Designing a minibinder for a Toprim domain-containing protein

The target is a Toprim domain-containing protein from Candidatus Bathyarchaeota archaeon.

Target sequence: MKLSHQRKEALNELKQLLCELDKYVDVVIVEGLRDVESVKALGCTANLDVLSHTGVNDFDLADELTAKYSNVLVLTDFDEEGLNLNKRFTGILEHKGAHVETGLRLRIGRLMAQIGVYAIESLDNIADTSV

Starting binder: NMSNEENAQLFLDLAEAAKKIAERKGMKEDDKIAYKNVEMIGLTMKIEGGELSVSELKKVVNSAKDMVDDPELKELYQTGLDILSQ

All structures and binding effects here are computed predictions, not experimental measurements.

Problem. The starting binder is the first baseline. In its second helix, I33 grazes target R7 and Y118, while E48 contacts target L83 and N86 and forms a salt bridge with R105. What do I33L and E48R do?

Solution. Predicted binding is greatly reduced, with no reliable bound structure. Arginine may be repelled by target R105, though I33L could contribute.

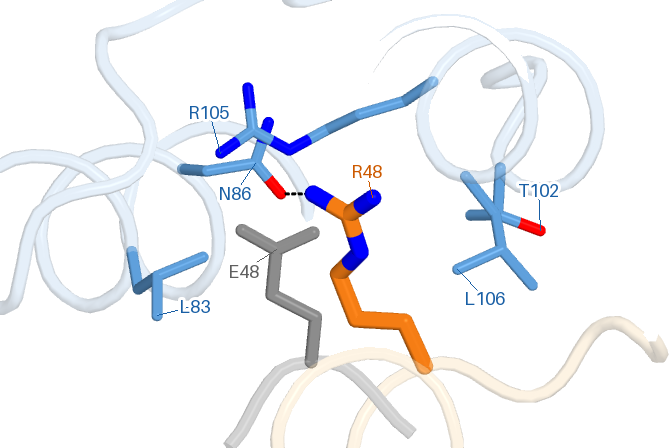
E48R near target L83, N86 and R105, with the old side chain gray, the new one orange and target residues blue. Throughout, dashed lines are the polar contacts of just the one model drawn; a bond that most other predictions lack is treated as absent in the text.

Problem. Binder I41, also in helix 2, rests against target R110. How does I41S fare with I33M?

Solution. The mutant scores far below the baseline and cannot be placed with confidence. Small, polar serine may give up useful nonpolar contact.

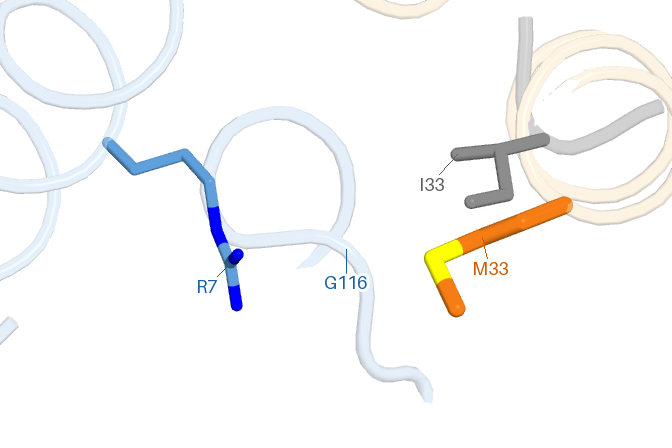
I33M near target R7 and G116.

Problem. Binder K36 in helix 2 brushes target Y118, and D66 in helix 3 hydrogen-bonds to target Q6. What follows from K36M and D66H?

Solution. Predicted affinity decreases. M36 gains contact and a backbone hydrogen bond with target Y118, but H66 only skims target K2. Losing the Q6 bond may outweigh the gain.

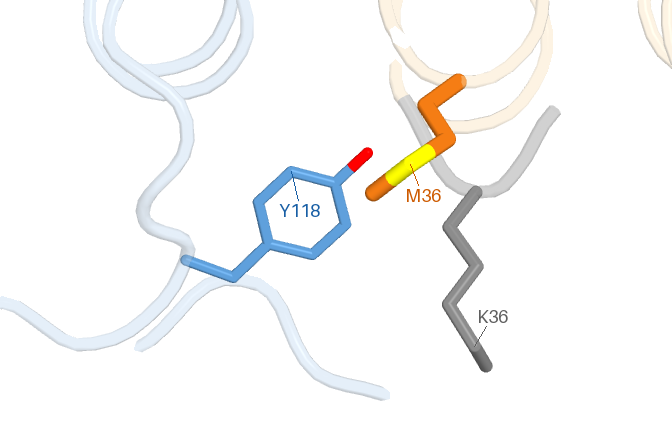
K36M beside target Y118.

Problem. In helix 2, binder N37 hydrogen-bonds to target Y118 and the A113 backbone, while I47 lies against target L83 and N84. What happens with N37A and I47A?

Solution. Predicted binding is improved, and this mutant becomes the baseline. A37 still touches target A113, while A47 only grazes target K87. New contacts join binder I41 to target A113, and binder L52 and E56 to target R110. A smaller residue 37 may let the helix settle closer, though neither mutation is tested alone.

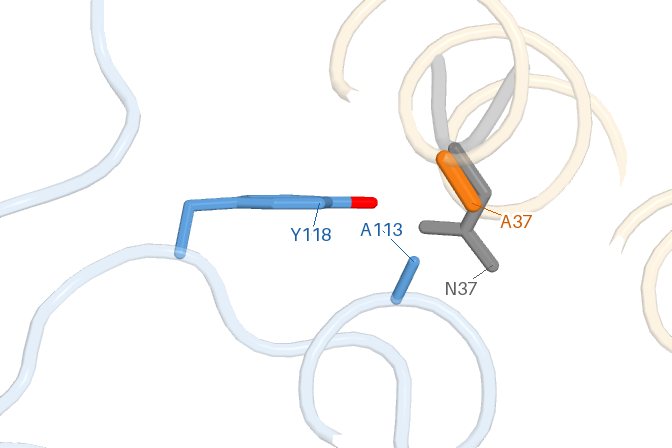
N37A beside target A113 and Y118.

Problem. Binder I41 now touches target A113. In helix 3, E56 forms a salt bridge with target R110, and K59 sits near that same positive charge. What do I41V, E56Q and K59R do?

Solution. The mutant underperforms badly in silico. V41 and Q56 hardly reach the target, while R59 pairs with target E13 but remains near R110. The new salt bridge apparently cannot offset the lost one and the looser fit.

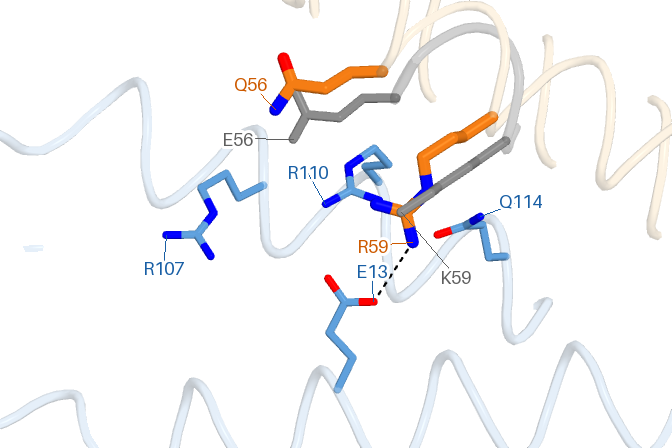
K59R and E56Q near target E13, R107 and R110.

Problem. Binder M40 in helix 2 nestles among target F78, G109, A113 and Y118. A37 touches target A113, and E56 pairs with target R110. How do A37G, M40P and E56L fare?

Solution. Predicted affinity decreases sharply, and no dependable complex emerges. Glycine and proline probably destabilize the helix, and leucine cannot form a salt bridge.

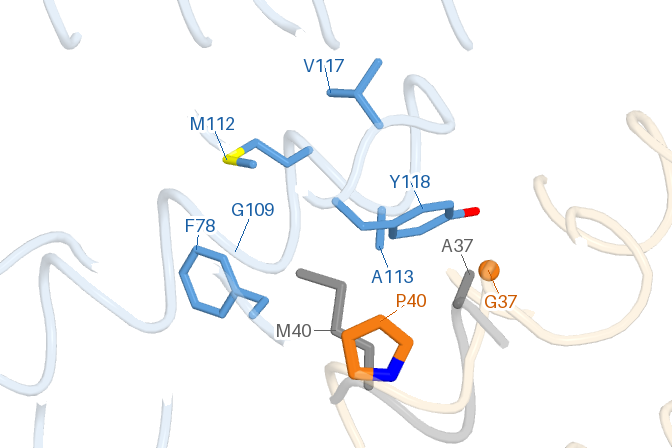
M40P and A37G near target F78, A113 and Y118.

Problem. Binder I33 now contacts target G116, and A47 scarcely reaches target K87. What results from I33K and A47I?

Solution. This mutant outperforms the baseline in silico and replaces it. I47 regains target L83 and N84 and makes a backbone hydrogen bond with K87. K33 makes one with target Y118, despite the nearby positive R7. The restored packing suggests that N37A drove the earlier gain.

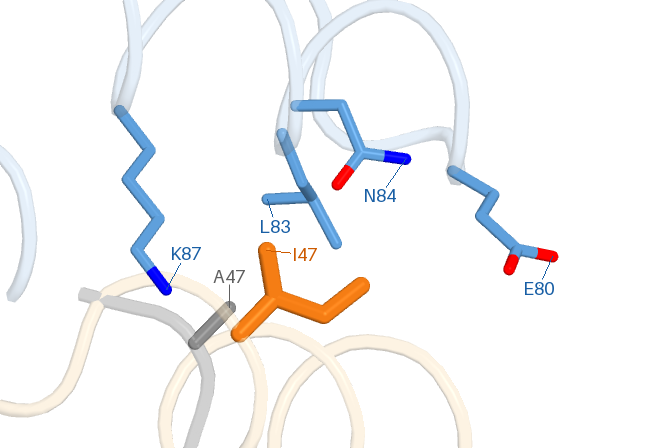
A47I among target E80, L83, N84 and K87.

Problem. Binder E48 contacts target L83, N86 and R105, and M67 in helix 3 touches target L3. What do E48D and M67I do?

Solution. Predicted binding is greatly reduced. D48 keeps the salt bridge with target R105 but loses N86, and I67 leaves target L3. Both new residues favor helices less, which may matter, but the contacts give no clear explanation.

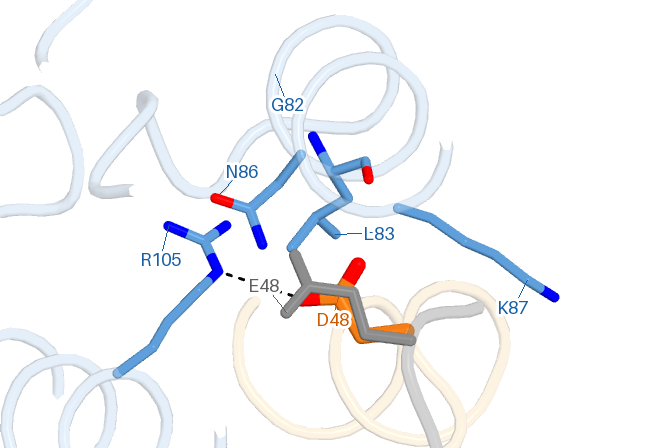
E48D near target L83, N86 and R105.

Problem. Binder E56 and K59 both lie near target R110, one opposite in charge and one alike. How do E56D and K59D fare?

Solution. The mutant scores below the baseline. D56 keeps the salt bridge, and D59 removes the like-charge pairing while only brushing target Q114. The contacts do not explain the decline.

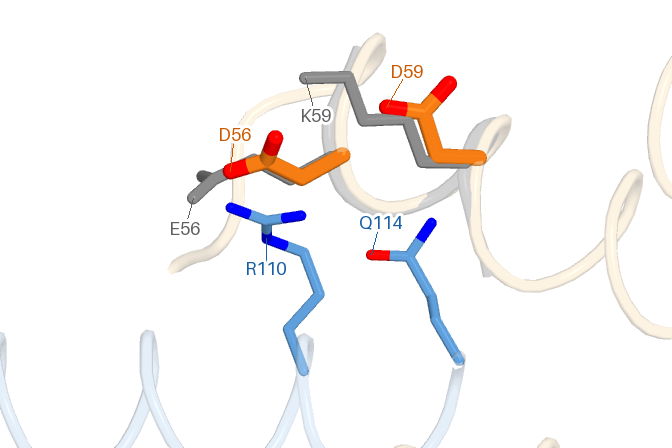
E56D and K59D near target R110 and Q114.

Problem. Binder K36 rests on target Y118, and M67 on target L3. What follows from K36R and M67R?

Solution. Predicted binding is essentially unchanged, so the baseline stays. Both contacts persist, and R67 adds a hydrogen bond to the target I115 backbone. Long, flexible side chains seem tolerated here.

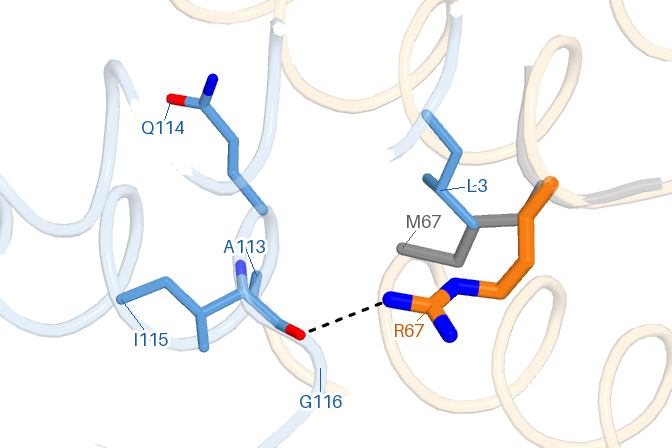
M67R near target L3 and I115.

Problem. Binder E48 pairs with target R105, and G50, in the following loop, skims target L106. What happens with E48N and G50M?

Solution. Predicted affinity decreases steeply. N48 hydrogen-bonds to target R105 and the L83 backbone. M50 reaches target L106, but binder T44 and L52 lose it. The loop may need glycine's flexibility.

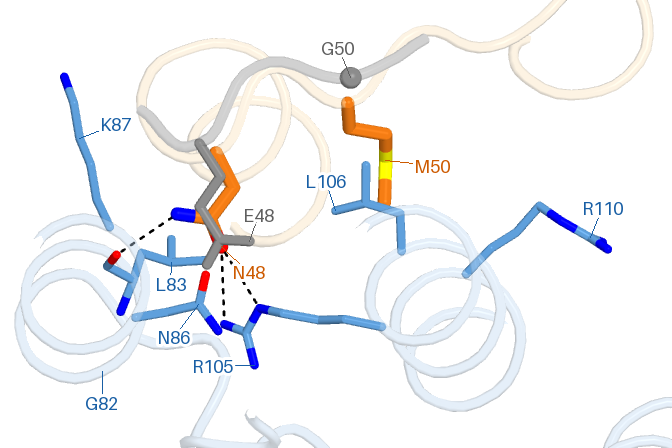
E48N and G50M near target L83, R105 and L106.

Problem. Binder N7 in helix 1 has no lasting target contact, E48 pairs with target R105, and loop residue L52 touches target L106. What do N7L, E48A and L52V do?

Solution. Predicted binding is improved, giving a new baseline. L7 makes no lasting contact either, and A48 and V52 touch the target only lightly. However, binder M40 gains target M112, I41 gains target G109, and I47 gains target E80. The smaller side chains may let helix 2 seat better, and the R105 salt bridge appears dispensable.

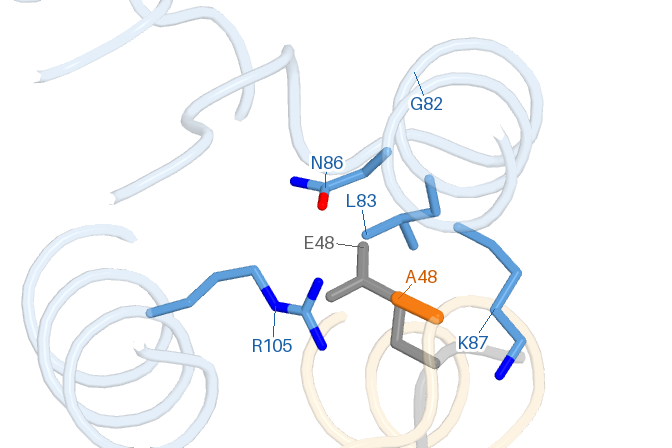
E48A near target L83, K87 and R105.

Problem. Binder G50 grazes target T102 and R105. In helix 3, S63 hydrogen-bonds to target Q6 and touches Q114, while D66 brushes target Q6. How do G50Q, S63Y and D66N fare?

Solution. The mutant scores far below the baseline, with no trustworthy placement. Tyrosine may be too bulky for serine's site, and the loop again loses a glycine.

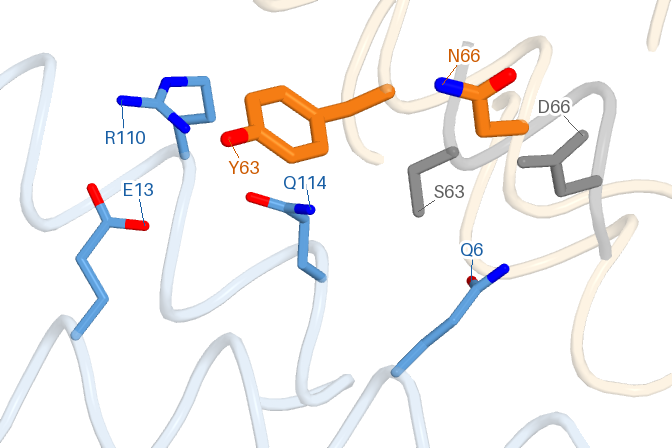
S63Y and D66N near target Q6 and Q114.

Problem. Binder I47 contacts target E80, L83 and N84, the backbone of loop residue G49 hydrogen-bonds to target R105, and D66 skims target Q6. What results from I47V, G49V and D66S?

Solution. Predicted binding is greatly reduced, and the binder shifts. V47 moves to target K87, V49 bonds through its backbone to target T102, and S66 still skims Q6. Binder A37, M40 and I41 each lose a contact. Branched valine may distort the loop and displace helix 2.

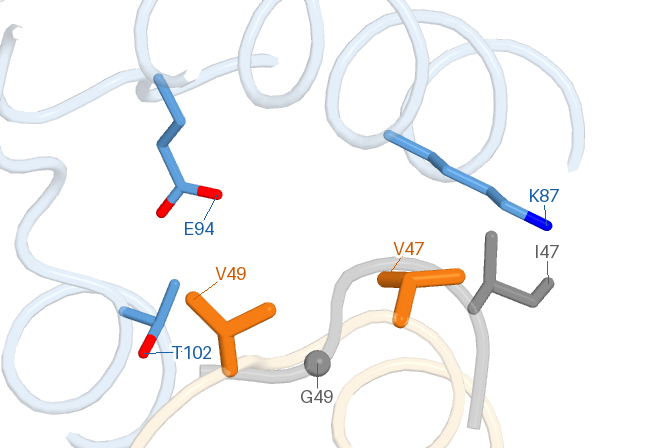
I47V and G49V near target K87, E94 and T102, with the old binder laid onto the new pose.

Problem. Binder K33 lies near target R7, while E56 touches target R107 and pairs with R110. What do K33R and E56G do?

Solution. The mutant underperforms by a wide margin in silico. R33 reaches target G116 but stays near R7, and G56 scarcely meets target R110. Losing the salt bridge and weakening the helix are plausible causes.

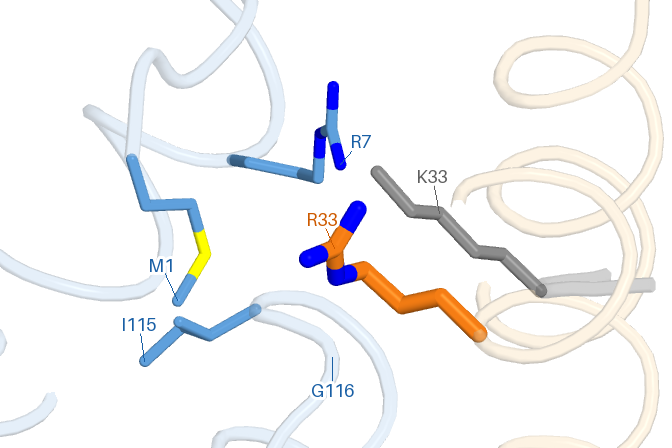
K33R near target R7 and G116.

Problem. Binder E56 engages target R107 and R110, whereas M67 now lacks a stable target contact. What follows from E56A and M67L?

Solution. Predicted affinity decreases heavily, leaving the bound position uncertain. Alanine suits helices, so the missing charge and reach are likelier causes, though M67L may contribute.

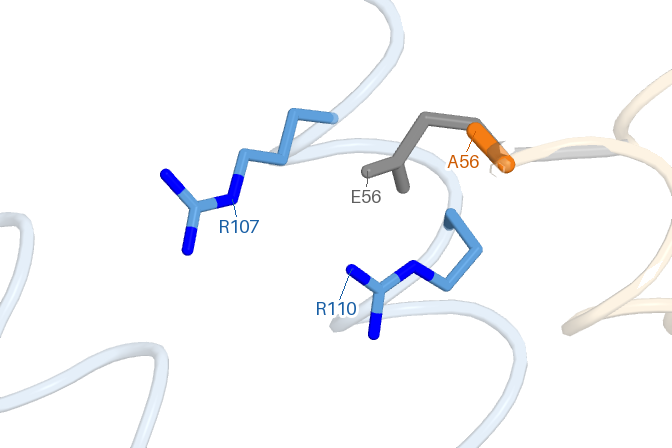
E56A near target R107 and R110, with the mutant laid onto the earlier design's pose.

Problem. Binder G50 remains near target T102 and R105, E56 pairs with target R110, and M67 is free of the target. How do G50A, E56M and M67F fare?

Solution. Predicted binding is greatly reduced, again without a reliable complex. Methionine offers length without charge, which may not satisfy target R110, although the lost glycine is also suspect.

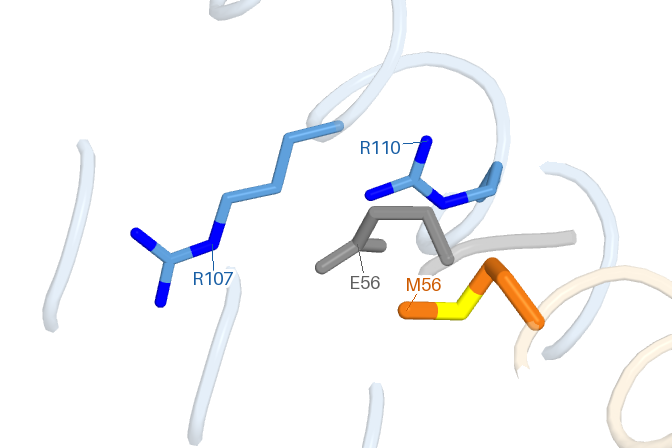
E56M near target R107 and R110.

The best design carries N7L, I33K, N37A, E48A and L52V. It scores far above the starting binder, and its interface is modelled with confidence.

Final binder: NMSNEELAQLFLDLAEAAKKIAERKGMKEDDKKAYKAVEMIGLTMKIAGGEVSVSELKKVVNSAKDMVDDPELKELYQTGLDILSQ

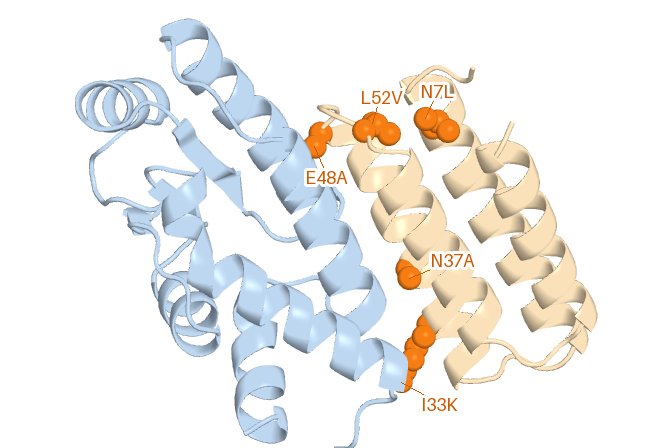
The final complex, with the target pale blue, the binder pale orange and side chains that differ from the start as orange spheres.

The predictions favor a largely nonpolar face on binder helix 2. It has small A37 against target A113, long M40 among target F78, G109, M112, A113 and Y118, and I41 against target G109, R110 and A113. Binder T44 and I47 cover target L83, with I47 also reaching E80 and N84. Alanine suits position 48 in the best design, whereas mutants with arginine, aspartate or asparagine there score poorly.

The models also favor keeping binder G49 and G50, in a loop whose backbone bonds to target R105 and T102. On helix 3, they favor glutamate at 56 for target R110, supported by nonpolar V60, and small, polar S63 for target Q6. Every mutant replacing E56 underperforms, aspartate least severely.

The predictions argue against proline or glycine in the contact helices, shortening I41, and adding bulk at 49, 50 or 63. Because the mutations always come in groups, each of these preferences remains an inference.